A phenylalanine on one of the target's strands sat amid the binding site, flanked by isoleucines and valines, with acidic residues nearby. The target was a KOW domain-containing protein from Chloroflexota, possibly a single domain of it, and the binder was a nanobody. All structures and binding effects came from computation rather than measurement.

Target: MPDLQPGQNVTVNLIGLHIAEVEFGGSTTADGVIEAIDPETREITVRLNLSFSGQRFIIVSPARVSLV

Starting nanobody: QVQLVESGGGSVQAGGSLRLSCAASGRISSLNAMAWFRQAPGKERENVAVILLFSGRPYYAESVKGRFTISRDNAKNTVYLQMNSLKPEDTAVYYCAAKRPGDGFFFVPENYDYWGQGTQVTVSS

Here is the predicted structure of the unmutated complex.
Amino acid sequence: MPDLQPGQNVTVNLIGLHIAEVEFGGSTTADGVIEAIDPETREITVRLNLSFSGQRFIIVSPARVSLV
Amino acid sequence: QVQLVESGGGSVQAGGSLRLSCAASGRISSLNAMAWFRQAPGKERENVAVILLFSGRPYYAESVKGRFTISRDNAKNTVYLQMNSLKPEDTAVYYCAAKRPGDGFFFVPENYDYWGQGTQVTVSS
Repeated sequence: MPDLQPGQNVTVNLIGLHIAEVEFGGSTTADGVIEAIDPETREITVRLNLSFSGQRFIIVSPARVSLV
Repeated sequence: QVQLVESGGGSVQAGGSLRLSCAASGRISSLNAMAWFRQAPGKERENVAVILLFSGRPYYAESVKGRFTISRDNAKNTVYLQMNSLKPEDTAVYYCAAKRPGDGFFFVPENYDYWGQGTQVTVSS
């Protein structure tokens, strides 16, 4: 697994998320910055570069995240 | 297996303040976030604020930034929403919610597993 840290620029895999294709115009990825990492669950909070319904934050597993 | 009990709702004049509380009980160690949502008549339920439980980091809807504060008391398993500078457009039923780990936007109500009963907030002009 990559050594992920808050502040890193990442691409998030949106495939399989309920709203990804409808609201991202068919895009399968979104760019953002790691905001926080839960040390127990390893869940990653990402601040997306583009807002979504006025919100920019998504929680995803590390498998969805690639360093830029 | 998680119960959420809200309190603190009521009526207040514009410019006033209210503080909502949400007491969590049961298997709370499985939760990764707690949040406040609200629903005004004829509108969809919308996120107001989220707090990540491992860090205490808060997140807010743009319409409430600078006026509302979400906070947590770990010892009491209680989350609060301090609402200042209230406006008539803040009138709604406010719901406490909690979620287990899972991928998705934390502003989407469908990603939350447990819900309180709701408490009415009415702001008159």

Numbering runs sequentially along each chain, not by an antibody scheme. Every swap was in the nanobody, and the contact partners named are the target's.

## Mutant 1: positions 52 and 103

Lysine went in place of Leu52 in CDR2, which touched target Thr45, and tryptophan in place of Asp103 in CDR3. The aspartate had a salt bridge to Arg64, a hydrogen bond to Ser61's backbone and contact with Val60, but lay near the like-charged Glu43. By the model's reckoning, this was a weaker binder than the start. No reliable pose emerged to explain why.

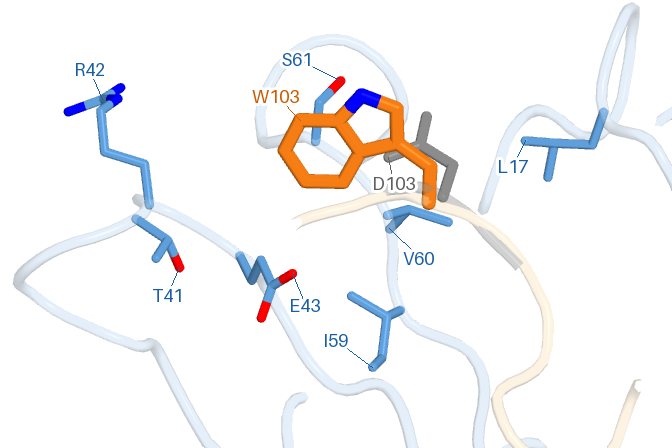
Tryptophan in place of Asp103 near target Glu43, Val60 and Ser61, with the old side chain gray, the new orange and the target blue. Here and below, any dashes link polar atoms that lie close in one sampled model; a bond that most other predictions lack is treated as absent in the text.

## Mutant 2: positions 59 and 103

Tryptophan went in place of CDR2's Tyr59, which lay against target Glu35 and Phe57, and asparagine in place of Asp103. Predicted affinity declined. The pose was uncertain, and neither swap could be singled out.

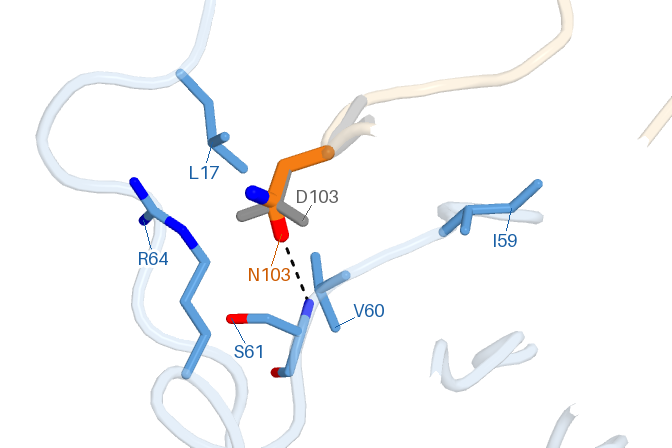
Asparagine in place of Asp103, near target Ser61 and Arg64.

## Mutant 3: positions 102 and 103

This mutant had asparagine in place of Gly102, whose backbone hydrogen-bonded to target Glu43, and alanine in place of Asp103. Modelled binding worsened, with no dependable structure to supply a reason.

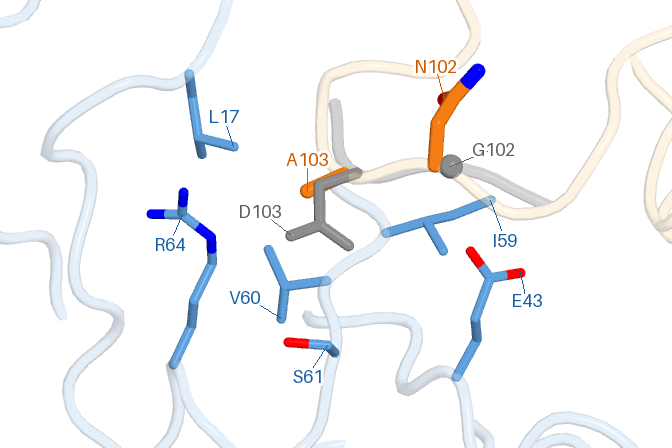
Asparagine and alanine in place of Gly102 and Asp103, near target Glu43 and Arg64.

## Mutant 4: positions 59 and 103

Arginine went in place of Tyr59, the neighbor of target Phe57, and threonine in place of Asp103. The mutant looked like a worse binder in the prediction. Its placement was unresolved, and the starting design stayed.

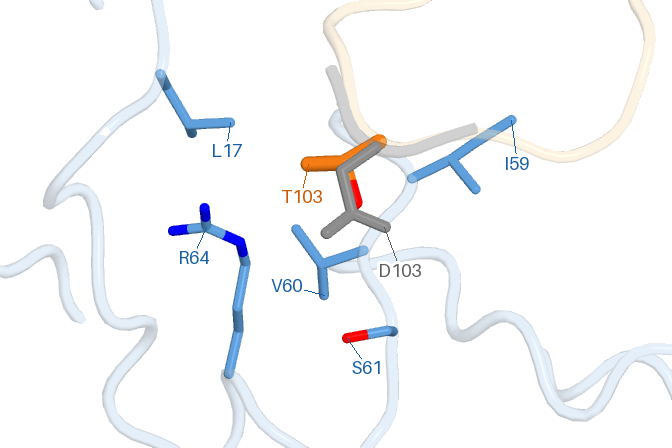
Threonine in place of Asp103, near target Val60 and Arg64.

## Mutant 5: position 103

Glutamate went in place of Asp103, Arg64's salt-bridge partner. The model rated this a stronger binder, and it became the best design so far. Glu103 kept the bridge, added a hydrogen bond to Ser61 and reached Leu17. The longer side chain no longer sat close to Glu43, which probably eased repulsion.

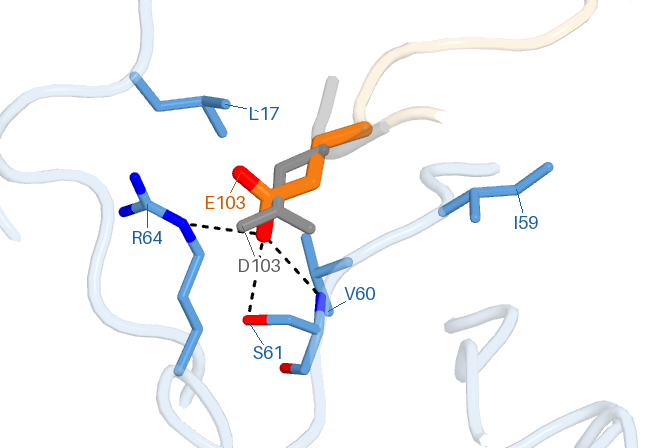
Glutamate in place of Asp103, near target Leu17, Ser61 and Arg64.

## Mutant 6: positions 54 and 103

Leucine went in place of CDR2's Phe54, which covered target Ile37, Asp38 and Pro39, and arginine in place of Glu103. Computed affinity fell sharply. No trustworthy pose resulted, though a positive charge facing Arg64 or the lost ring could have contributed.

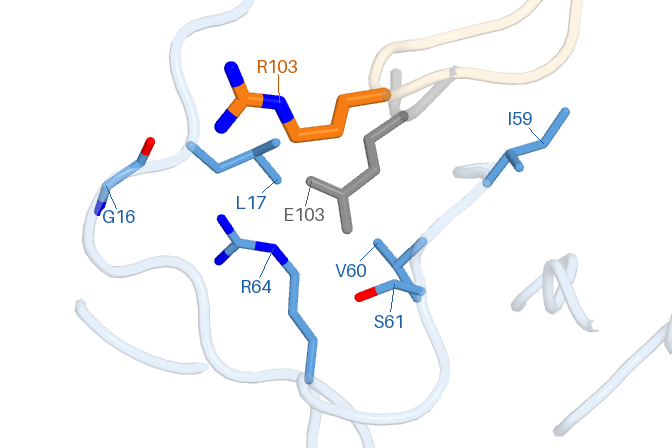
Arginine in place of Glu103, overlaid on the earlier pose near target Ser61 and Arg64.

## Mutant 7: position 57

Leucine went in place of CDR2's Arg57, which made a salt bridge and a hydrogen bond with target Glu35. Predicted binding held. Leucine only grazed Glu35 and Ala36, so the bridge apparently added little. Arginine stayed.

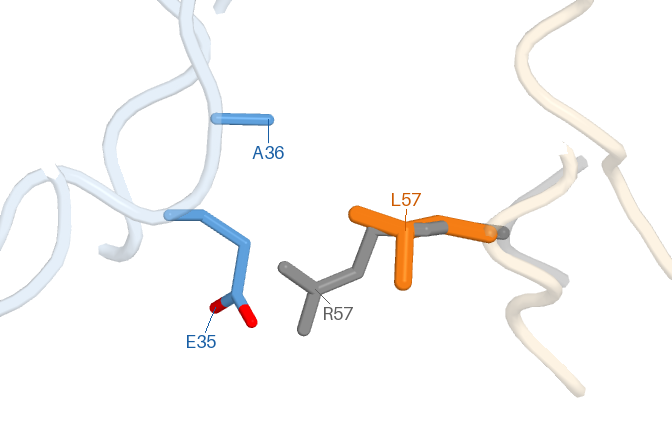
Leucine in place of Arg57, beside target Glu35 and Ala36.

## Mutant 8: position 101

Glutamate went in place of CDR3's Pro101, which rested on target Thr41. The modelled mutant looked neither better nor worse and was not kept. Glutamate also touched Thr41, suggesting that this contact did not require proline.

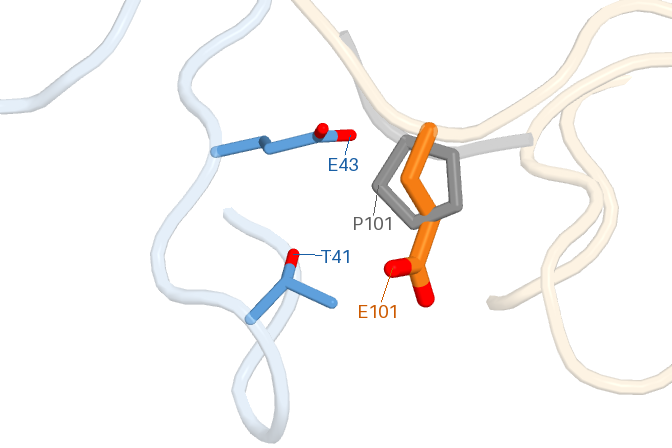
Glutamate in place of Pro101, near target Thr41 and Glu43.

## Mutant 9: positions 52 and 106

Glutamine went in place of Leu52, by now only brushing target Ala36 and Thr45, and leucine in place of CDR3's Phe106, which lay on Phe57 and Ile59. By the model's reckoning, this was a far stronger binder, and both swaps were carried forward. Gln52 hydrogen-bonded to Thr45, while Leu106 kept the packing and gained a backbone-to-backbone bond with Phe57. A polar partner for threonine and closer strand pairing were both plausible causes.

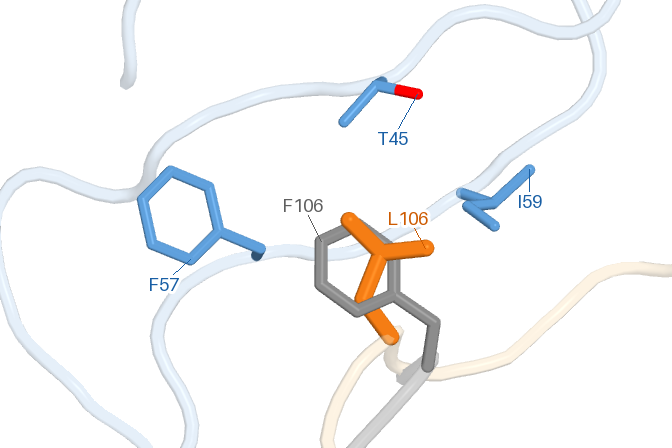
Leucine in place of Phe106, beside target Phe57 and Ile59.

## Mutant 10: position 105

Tryptophan went in place of CDR3's Phe105, which nestled among target Ile19, Val22, Phe24, Leu48, Gln55, Phe57 and Ile58. Predicted affinity held steady. Tryptophan also reached Phe52, but the nanobody's Leu106 lost contact with Ile59, perhaps offsetting the gain. Phenylalanine stayed.

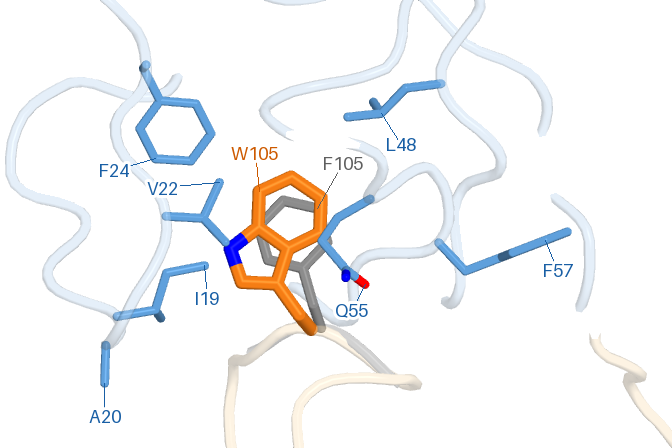
Tryptophan in place of Phe105, among target Ile19, Phe24, Leu48 and Phe57.

## Mutant 11: positions 108 and 110

In CDR3, arginine went in place of Val108, which touched target Gln55, and histidine in place of Glu110, which lay against Ala20 and the like-charged Glu21. Computed binding held, and neither swap was kept. Arg108 formed a backbone hydrogen bond with Gln55, while His110 made no lasting contact. Any relief from repulsion may have been cancelled by lost packing.

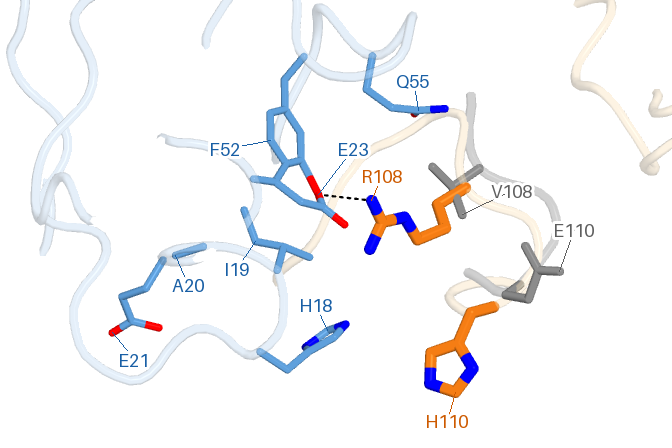
Arginine and histidine in place of Val108 and Glu110, near target Gln55 and Glu21.

## Mutant 12: positions 57 and 110

Glutamine went in place of Arg57, the partner of target Glu35, and aspartate in place of Glu110, beside Glu21. The prediction put the mutant level with the best design so far, which stayed. Gln57 hydrogen-bonded to Glu35 and Asp110 remained near Glu21, so both contacts survived in altered form.

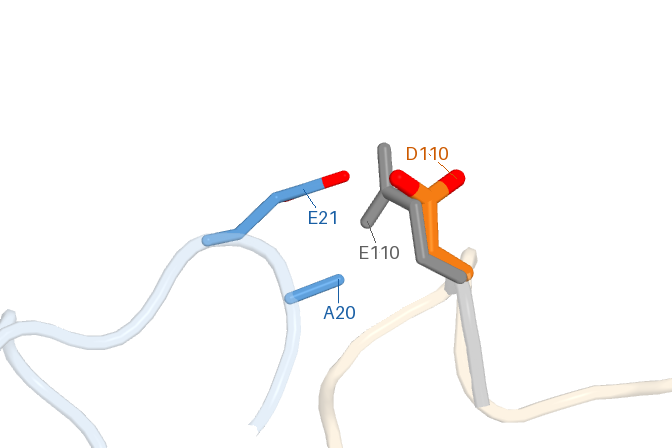
Aspartate in place of Glu110, near target Ala20 and Glu21.

## Mutant 13: position 102

Leucine went in place of Gly102, whose backbone bonded to target Glu43. The model judged this a much weaker binder. The bond persisted, so contacts did not explain the loss. The loop may need glycine's small size or backbone freedom here.

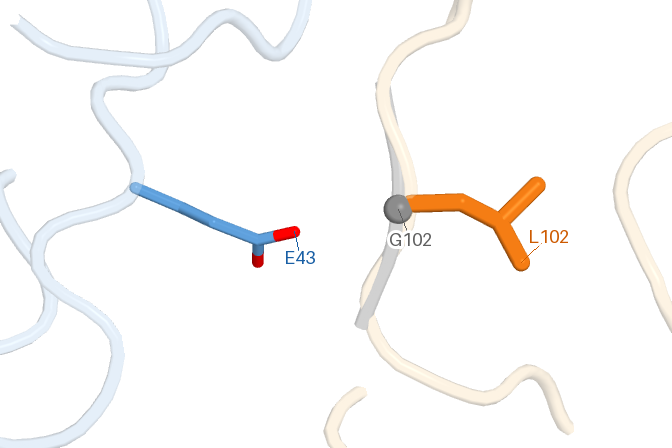
Leucine in place of Gly102, beside target Glu43.

## Mutant 14: positions 57 and 105

Leucine went in place of Arg57, bridged to target Glu35, and tyrosine in place of Phe105, in the hydrophobic pocket. Predicted affinity declined. Leu57 made only glancing contacts, and Tyr105 lost Val22, Phe24 and Phe57. Since Leu57 alone had been neutral in an earlier design, suspicion fell on placing a hydroxyl among nonpolar residues.

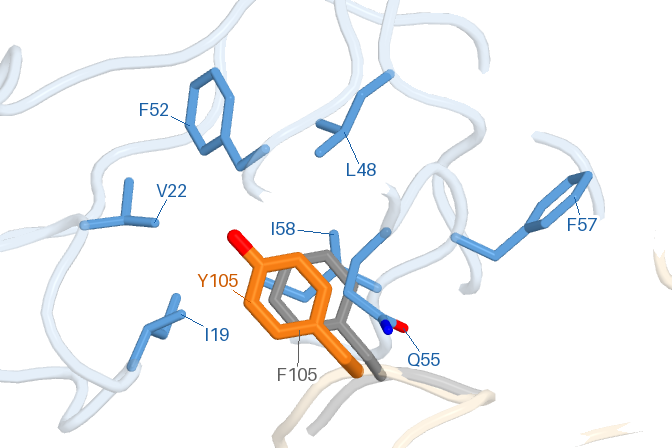
Tyrosine in place of Phe105, near target Ile19, Val22, Leu48 and Phe57.

## Mutant 15: positions 54 and 57

Tryptophan went in place of Phe54, which spanned target Ala36 to Pro39, and glutamate in place of Arg57, opposite Glu35. Modelled binding worsened. Trp54 kept the packing and hydrogen-bonded to Asp38, while Glu57 made no stable contact. Repulsion from Glu35 was plausible, though the larger ring could not be cleared.

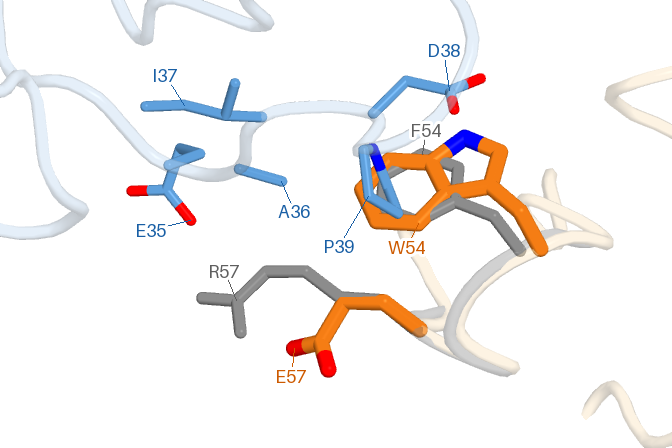
Tryptophan and glutamate in place of Phe54 and Arg57, along target Glu35 to Pro39.

## Mutant 16: position 103

Aspartate went in place of Glu103, which engaged target Leu17, Val60, Ser61 and Arg64. The mutant looked like a far worse binder to the model. Asp103 retained the salt bridge but lost Leu17 and a bond to Ser61. It again sat near Glu43, supporting the idea that this repulsion was costly.

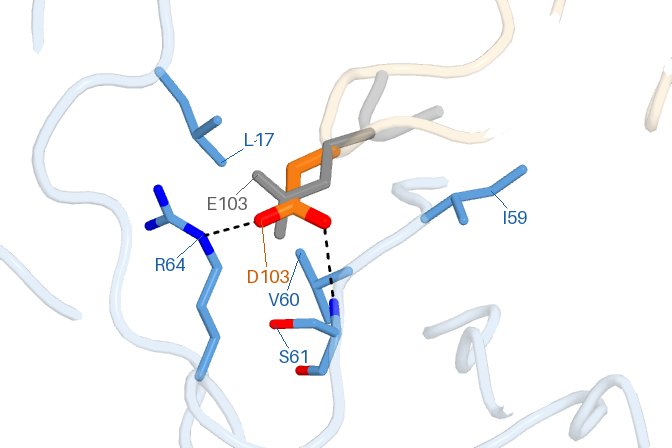
Aspartate in place of Glu103, near target Leu17, Ser61 and Arg64.

## Mutant 17: positions 54 and 103

Tyrosine went in place of Phe54, over target Ala36 to Pro39, and threonine in place of Glu103, bonded to Ser61 and Arg64. By the model's reckoning, this was a stronger binder, and it became the best design so far. Tyr54 kept the same contacts, Thr103 only skimmed the surface, and the nanobody's Asn32 gained a hydrogen bond to Asp38. Neither swap was isolated, but the Arg64 bridge was evidently dispensable here. Threonine had also appeared in mutant 4, in a different setting.

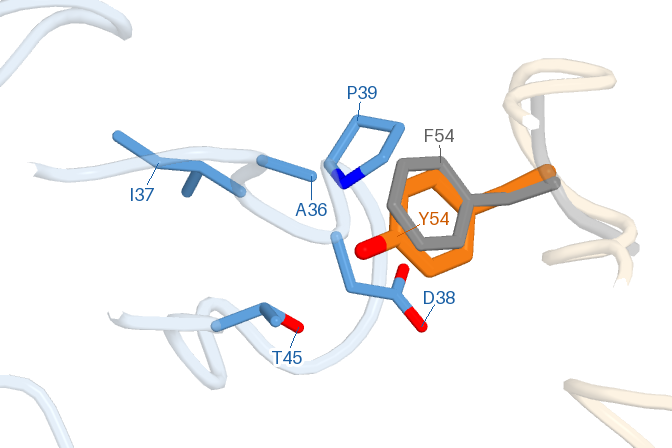
Tyrosine in place of Phe54, over target Ala36 to Pro39.

## Mutant 18: position 104

Asparagine went in place of Gly104, which paired backbone to backbone with target Ile59. Predicted affinity dropped steeply. The pairing survived, but the nanobody's Asn32 lost its bond to Asp38. A side chain here may have strained the loop.

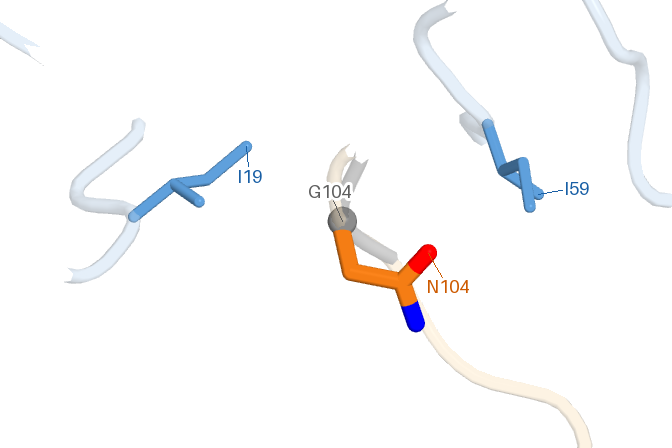
Asparagine in place of Gly104, near target Ile19 and Ile59.

## Mutant 19: positions 54 and 59

Phenylalanine went in place of Tyr54, over target Ala36 to Pro39, and leucine in place of Tyr59, which touched Glu35, Thr45 and Phe57. Computed binding worsened. Phe54 packed as before, Leu59 lost Thr45, and the nanobody's Asn32 again let go of Asp38. Either swap could have been responsible.

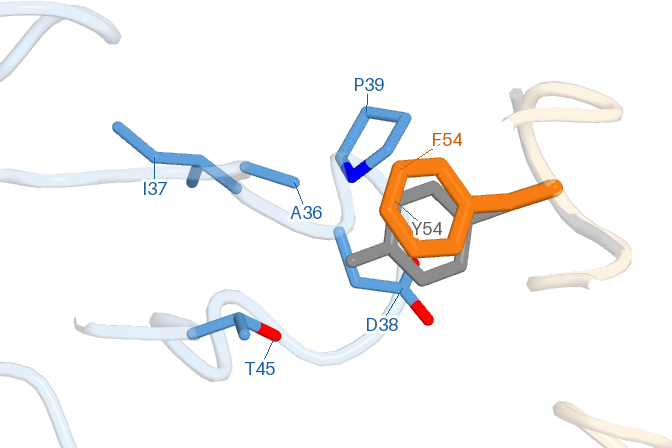
Phenylalanine in place of Tyr54, over target Ala36 to Pro39.

## What the predictions favor

Mutant 17 was the overall best, with Gln52, Tyr54, Thr103 and Leu106 distinguishing it from the start. Its interface was confidently modelled and its predicted binding far stronger.

Final nanobody: QVQLVESGGGSVQAGGSLRLSCAASGRISSLNAMAWFRQAPGKERENVAVIQLYSGRPYYAESVKGRFTISRDNAKNTVYLQMNSLKPEDTAVYYCAAKRPGTGFLFVPENYDYWGQGTQVTVSS

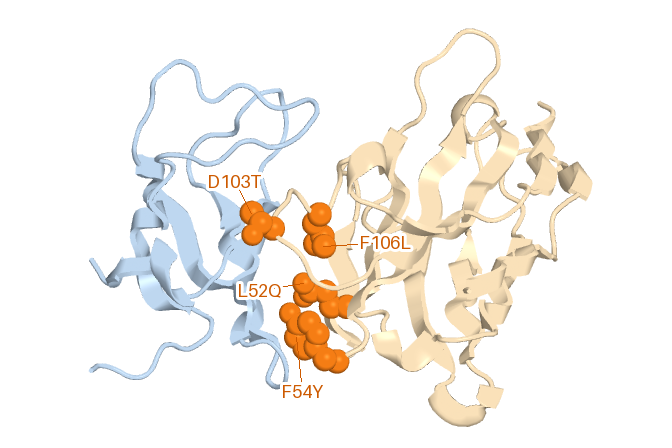
The final complex, with the target pale blue, the nanobody pale orange and the changed side chains as orange spheres.

The predictions favored a CDR3 paired with target Phe57 and Ile59 through the backbones of Leu106 and Gly104. They favored glycine at nanobody positions 102 and 104, and phenylalanine or tryptophan at 105 in the pocket around target Ile19, Phe24 and Leu48. In CDR2, the preferred combination was glutamine at 52 bonding to target Thr45, with tyrosines at 54 and 59 over Ala36 to Pro39 and Phe57.

Nanobody positions 57, 101, 108 and 110 tolerated some change, and neither salt bridge appeared essential. Position 103 could take glutamate, or threonine alongside Tyr54. The clearest things to avoid were aspartate at 103, near target Glu43, and side chains at the two glycines. Tyrosine at 105 and an acid at 57 were also disfavored, though only in paired swaps.